User: My target is the sulfurtransferase complex subunit TusB from Cycloclasticus sp.: MLFIINKNSAVIGGCIAKASADDVVLLIEDAVFAVIECGESPVMRRSDNNTAAIYALSPDMQARGVREAACHKHIKFVDYTGFVELVVNHNPVRSIF

The starting design is an 80-residue minibinder: SHEVEEALEELEELMELLEELEDRGSDRLRALMNLVRRIMRDLRRAKSAGGGPSKSEISTTRTTITKMKTLYERIVKKLQ

Co-folded model of the target and the binder:
Amino acid sequence: MLFIINKNSAVIGGCIAKASADDVVLLIEDAVFAVIECGESPVMRRSDNNTAAIYALSPDMQARGVREAACHKHIKFVDYTGFVELVVNHNPVRSIF
Amino acid sequence: SHEVEEALEELEELMELLEELEDRGSDRLRALMNLVRRIMRDLRRAKSAGGGPSKSEISTTRTTITKMKTLYERIVKKLQ
Repeated sequence: MLFIINKNSAVIGGCIAKASADDVVLLIEDAVFAVIECGESPVMRRSDNNTAAIYALSPDMQARGVREAACHKHIKFVDYTGFVELVVNHNPVRSIF
Repeated sequence: SHEVEEALEELEELMELLEELEDRGSDRLRALMNLVRRIMRDLRRAKSAGGGPSKSEISTTRTTITKMKTLYERIVKKLQ
């Protein structure tokens, strides 16, 4: 399943905690702030709970001044083309706007 | 510059097609509409900035538009 999340809220942690290894989480808009490496980030959940791939949309990071170097190491990055590819390649898609 | 106008026209046409499906909405439809709006906004901002998007940026945008049209066709087929 692909989860698309646009808010920096508790929803991110909830989705990551419930996601399986086959799931993908895509963070867009303000949700990209969650990828910044800090002490208490929902994307910092350790390996025993979740192996889902976590993506952040690069255009949204650039618009917000979020540098890739400031992000957790396991975060992956996609442009608009990569966004479309995630939506095409995953079923079902759940948008949490 | 004429390449940017063509891309915007294609995106506007795609948005109109997506809006006709909005009442039958799926999460894929909403994700696609969100993306079309964002690309149009970025193109308009680059055009207004005076330099416009680079050749690389417009080429990437054209590829993305093609993929979005393919996704649109799959959504329509699934609704039939």

How does it sit on the target?

Model: All structures and outcomes here come from computation, not measurement. The binder docks through helices 2 and 3. Its Leu35, Ile39, Met68 and Leu71 cover a hydrophobic patch formed by target Tyr80, Phe83, Val84, Val87 and Val88. Around this, binder Arg38 forms salt bridges with target Glu29 and Asp60, and binder Lys67 with target Glu85. Binder Asp27, Arg28 and Asn34 meet the target's C-terminal stretch.

User: Is the effect of L35Y on affinity positive, negative, or null?

Model: Strongly negative, by prediction. Binder Leu35 nestles against target Tyr80, Phe83 and Val84, and the mutant cannot be placed reliably. Tyrosine may be too bulky or polar for that spot.

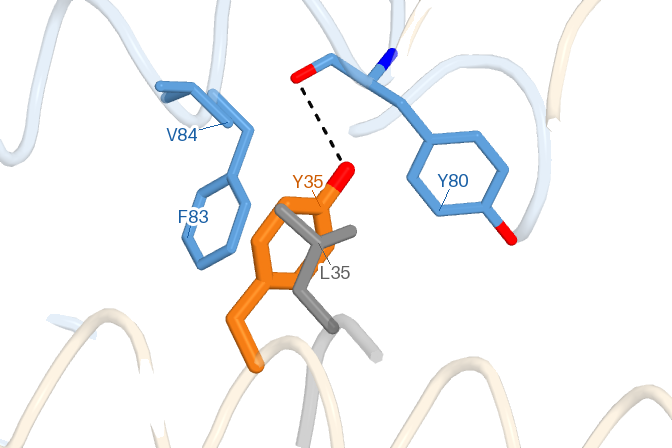
L35Y beside target Tyr80, Phe83 and Val84, with the old side chain gray, the new one orange and target residues blue. Throughout, dashed lines are the polar contacts of just the one model drawn; the discussion ignores those that don't recur across predictions.

User: Tell me whether T60H affects binding.

Model: It doesn't appear to in the model. Binder Thr60 grazes target Asp79 and Thr81. Histidine adds a hydrogen bond to that aspartate, perhaps too exposed to matter.

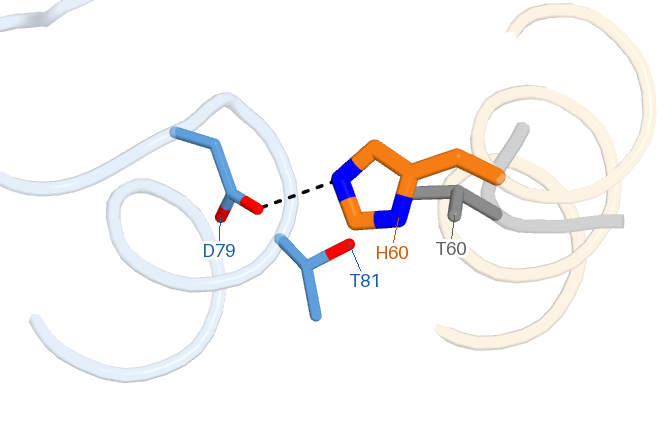
T60H beside target Asp79 and Thr81.

User: Does N34I make this a better binder?

Model: Yes, it is predicted to be far better. Binder Asn34 rests on target Phe97, while isoleucine also reaches target Ile28. A nonpolar side chain probably suits these greasy neighbors better than an amide. This mutant becomes the parent.

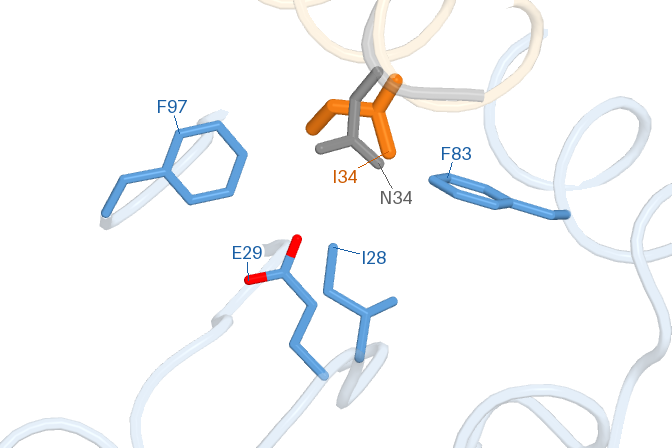
N34I among target Ile28, Glu29, Phe83 and Phe97.

User: I need a binder at least as good as the parent. Does R28K clear that bar?

Model: Yes, it is predicted to match it, though a tie leaves the parent in place. Lysine keeps arginine's hydrogen bonds to the backbone of target Val87 and His90 and adds one to target Asn91, while binder Asp27 loses its packing against target Ser95.

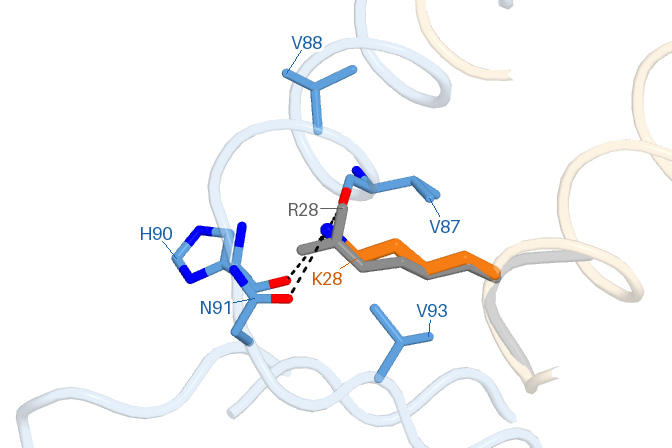
R28K near target Val87, His90, Asn91 and Val93.

User: Is D27S a neutral substitution as far as binding goes?

Model: No, it is computed to be beneficial, and it is kept. Binder Asp27 lies along target residues 93 to 95, hydrogen bonding to the Ser95 backbone. Serine bonds to the backbone of target Val93 instead, and may be easier to bury than a charge. Elsewhere, binder Arg41 gains a salt bridge with target Asp60, while binder Arg28 and Ala31 shed some contacts.

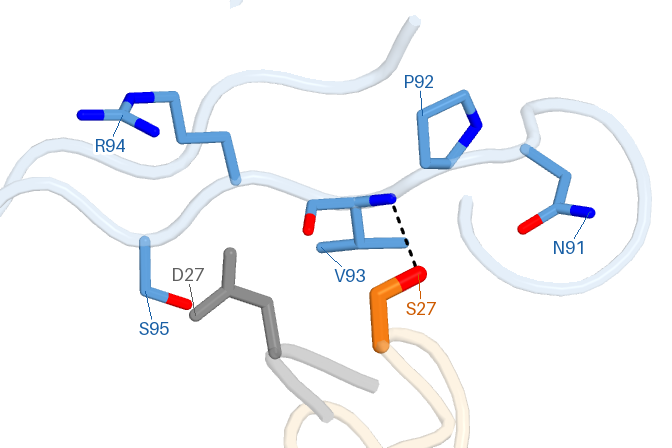
D27S alongside target Val93, Arg94 and Ser95.

User: Is the R28Q/R38Y mutant a stronger binder than the parent?

Model: Yes, stronger by prediction, and both substitutions carry forward. Binder Gln28 keeps contact with target Val87 and Asn91 and adds a hydrogen bond to the valine's backbone. Binder Tyr38 trades arginine's salt bridges for a hydrogen bond to target Glu29 and packing against target Ile28, while binder Arg41 picks up a bridge to that glutamate. Neither substitution can be credited alone.

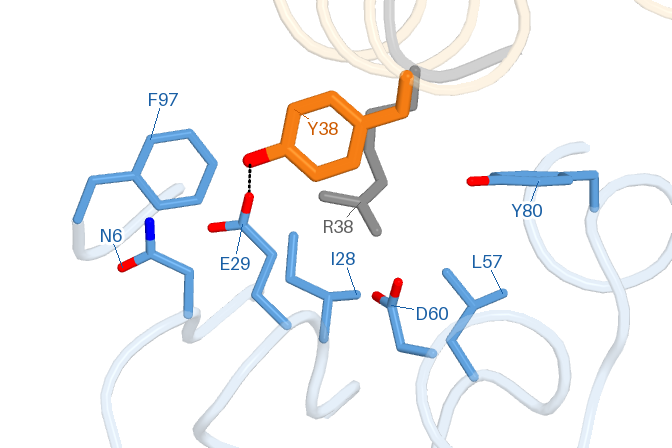
R38Y among target Ile28, Glu29, Asp60 and Tyr80.

User: Is the effect of R74K positive, negative, or null?

Model: Null, as modelled. Binder Arg74 only brushes target Val88 and lysine makes no lasting contact, so little seems at stake.

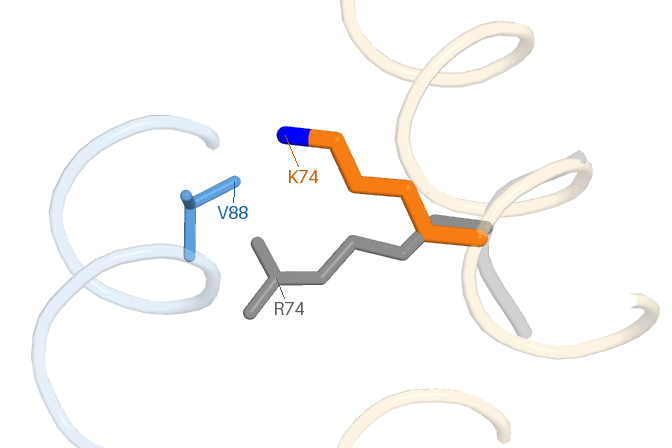
R74K near target Val88.

User: Tell me whether S27F/L35M/K67Y affects binding.

Model: It seems to: predicted binding weakens sharply, leaving no dependable pose. In the parent, binder Ser27 bonds to target Val93, binder Leu35 sits on target Phe83 and Val84, and binder Lys67 pairs with target Glu85. The new rings may crowd the interface, but the blame cannot be apportioned.

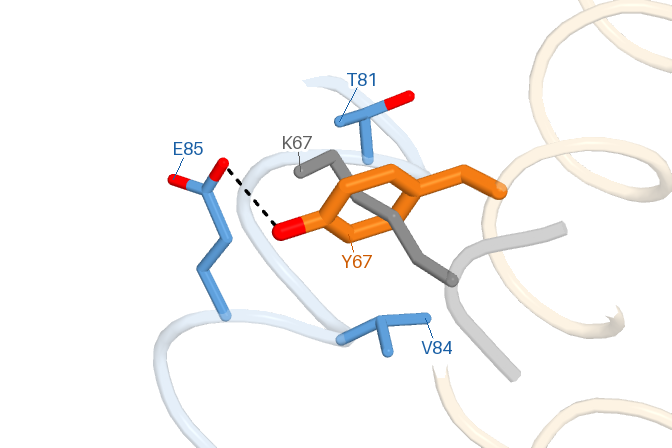
K67Y beside target Thr81, Val84 and Glu85.

User: Does A46V make this a better binder?

Model: No, a worse one by prediction. Neither residue has a steady hold on the target, so the contacts don't explain the loss.

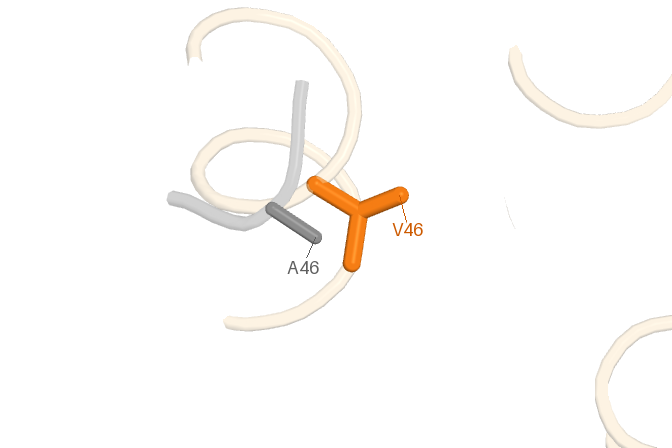
A46V, with no target residue close enough to draw.

User: Is the S48R mutant at least as good as the parent?

Model: Yes, it is expected to match it. Neither serine nor arginine engages the target consistently from here.

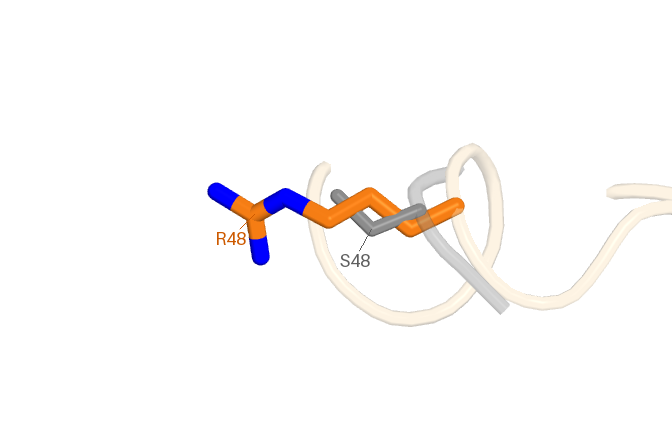
S48R, with no target residue near enough to show.

User: Is Y38L/P53L/T66S neutral for binding?

Model: No, it is predicted to be beneficial, and becomes the parent. Binder Leu38 gives up tyrosine's hydrogen bond to target Glu29 and contact with target Ile28. It still lies against target Glu29 and Tyr80, and its backbone now hydrogen bonds to the latter. Binder Ile34 reaches target Phe83, and binder Arg41 bonds to target Tyr80, though it also nears the like charge of target Arg64. Binder positions 53 and 66 make no lasting target contact, so Leu38 is a plausible but unproven cause.

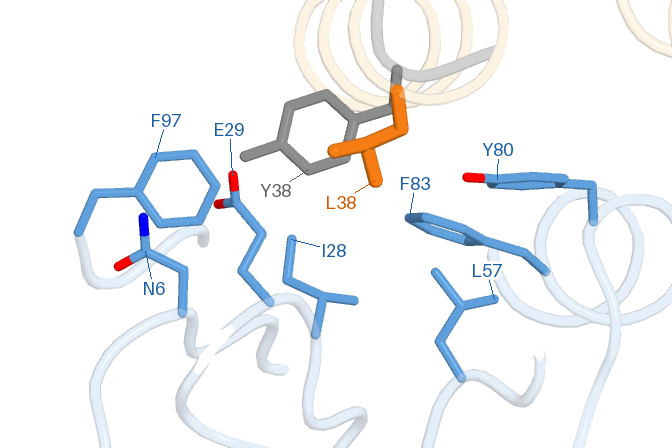
Y38L among target Ile28, Glu29, Tyr80 and Phe83.

User: Is the D42R/L71F mutant stronger than the parent?

Model: No, equivalent in the model. Binder Arg42 loses aspartate's hydrogen bond to target Tyr80, and binder Phe71 keeps target Val88 but leaves Val87. New bonds from binder Gln28 to the backbone of target Val88 and His90 may compensate.

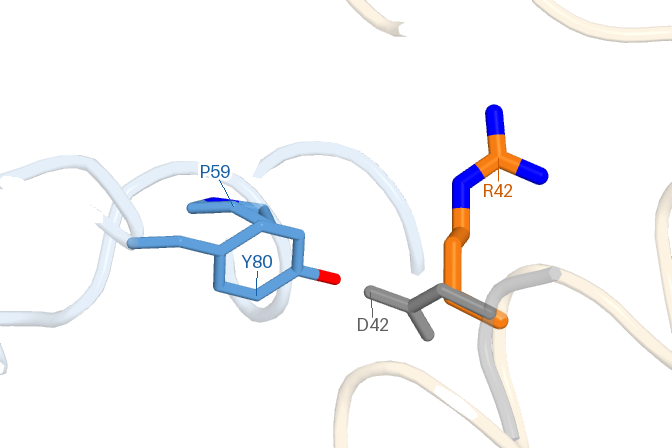
D42R near target Pro59 and Tyr80.

User: Is the effect of K67M positive, negative, or null?

Model: The computed effect is null. Methionine replaces lysine's salt bridge with packing against target Val84 and Glu85, while a few hydrophobic contacts elsewhere slip. The bridge appears replaceable.

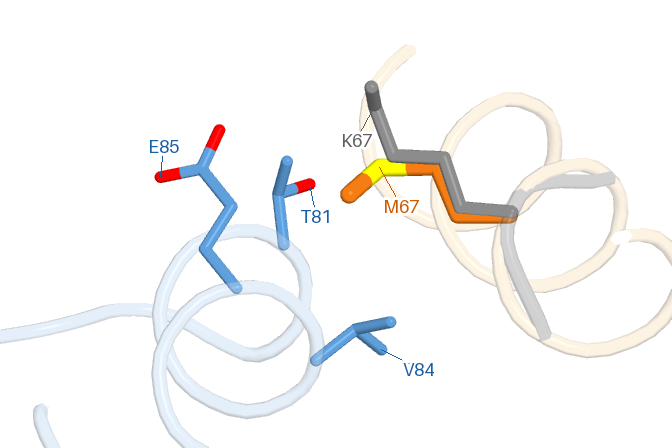
K67M beside target Thr81, Val84 and Glu85.

User: Tell me whether Q28M affects binding.

Model: It isn't predicted to. Methionine stays against target Val87 and Asn91 without glutamine's hydrogen bond, suggesting that a long side chain suffices here.

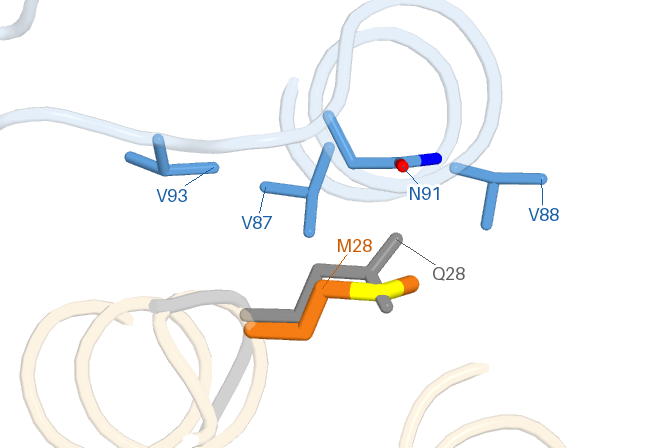
Q28M near target Val87 and Asn91.

User: Does L71F alone make this a better binder?

Model: No, it is modelled as no different. Again the ring touches target Val88 but not Val87, and binder Gln28 gains bonds to the target backbone. This suggests that D42R is also roughly neutral in the earlier pair.

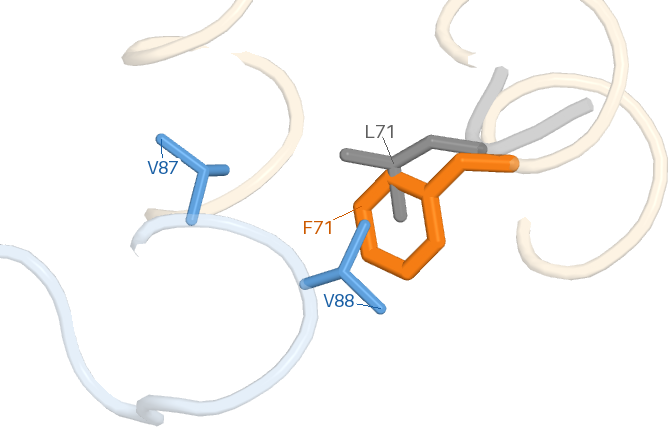
L71F beside target Val87 and Val88.

User: I need to at least equal the parent. Does R74V do that?

Model: Yes, predicted binding matches. Valine drops arginine's glancing contact with target Val88, which, as with lysine, seems dispensable.

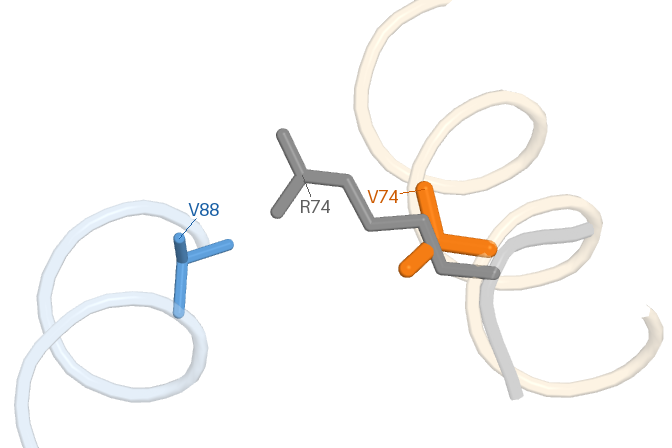
R74V near target Val88.

User: Is I39P a neutral substitution?

Model: No, it is predicted to be detrimental. Proline touches target Tyr80 as isoleucine does, but it lacks a backbone NH and may distort helix 2. Nearby contacts shift, with binder Met68 leaving target Val84.

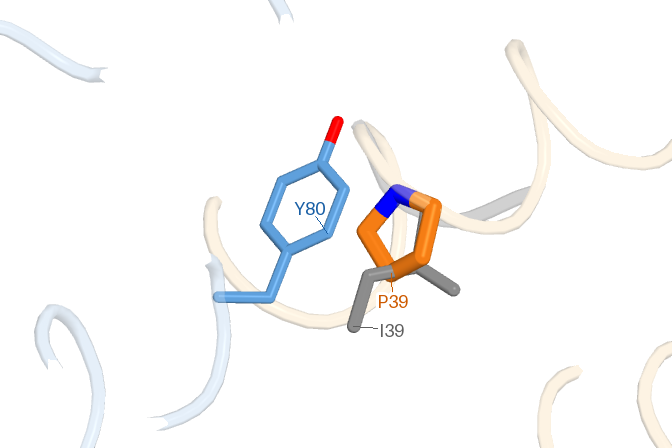
I39P beside target Tyr80.

User: Is the A31L/I39L/M68F mutant stronger than the parent?

Model: No, it is computed to be far weaker. Binder Leu31 keeps alanine's contacts with target Val87 and Val93 and adds Ile4. Binder Leu39 and Phe68 still meet target Tyr80 and Val84, respectively, yet binder Gln28, Ile34 and Arg41 all lose contacts. Added bulk may wedge the surfaces apart, though no single substitution can be blamed.

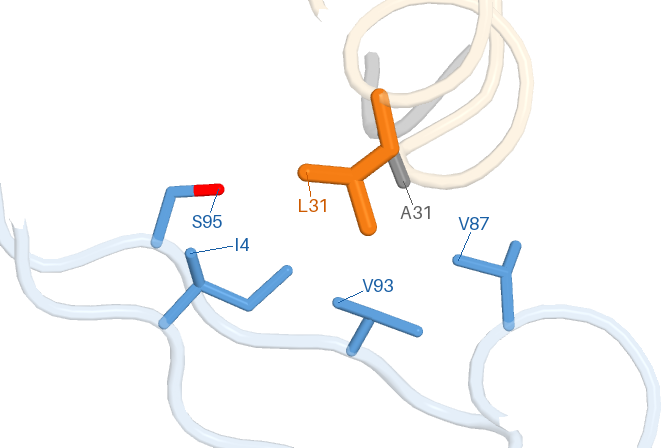
A31L among target Ile4, Val87 and Val93.

User: Is the effect of T60I positive, negative, or null?

Model: Null, by prediction. Like threonine, isoleucine only skims target Asp79 and Thr81. Together with the histidine mutant, this suggests a tolerant rim position.

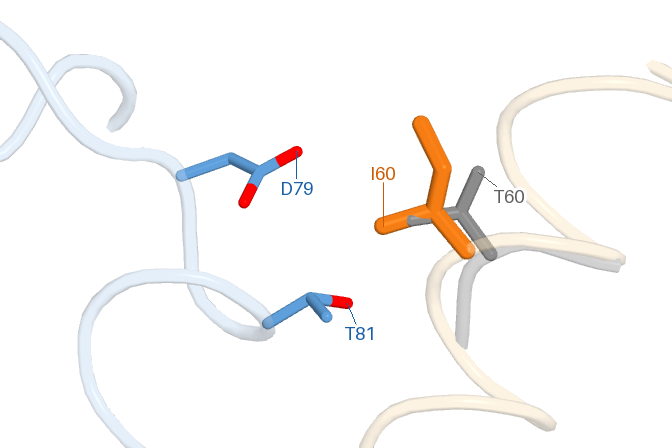
T60I beside target Asp79 and Thr81.

User: Which design comes out best?

Model: The one carrying D27S/R28Q/N34I/R38L/P53L/T66S, which has a confidently modelled interface and is predicted to bind far better than the start: SHEVEEALEELEELMELLEELEDRGSSQLRALMILVRLIMRDLRRAKSAGGGLSKSEISTTRTTISKMKTLYERIVKKLQ

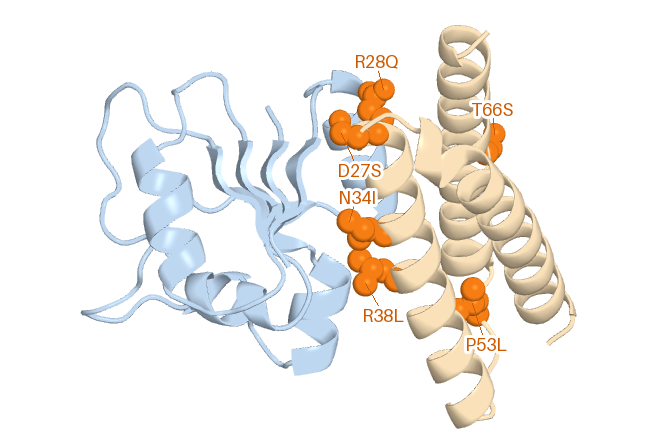
The final complex, with the target pale blue, the binder pale orange and side chains that differ from the start as orange spheres.

User: What does this target want from a binder?

Model: The predictions favor a snug nonpolar face, with binder Ala31, Leu35, Ile39, Met68 and Leu71 covering the target helix from Tyr80 to Val88. The clearest single gain is isoleucine at binder position 34, against target Phe97. They also favor a small, uncharged hydrogen-bonding residue at binder position 27, beside target Val93. Less certainly, they favor leucine at binder position 38, with binder Arg41 pairing with target Glu29 and Asp60.

Binder position 28 accepts several long side chains, 67 takes methionine, 71 takes phenylalanine, and 42, 48, 60 and 74 tolerate the substitutions tried. On the binder, the predictions disfavor tyrosine at 35, proline at 39, valine at 46, and combinations that enlarge several interface residues at once.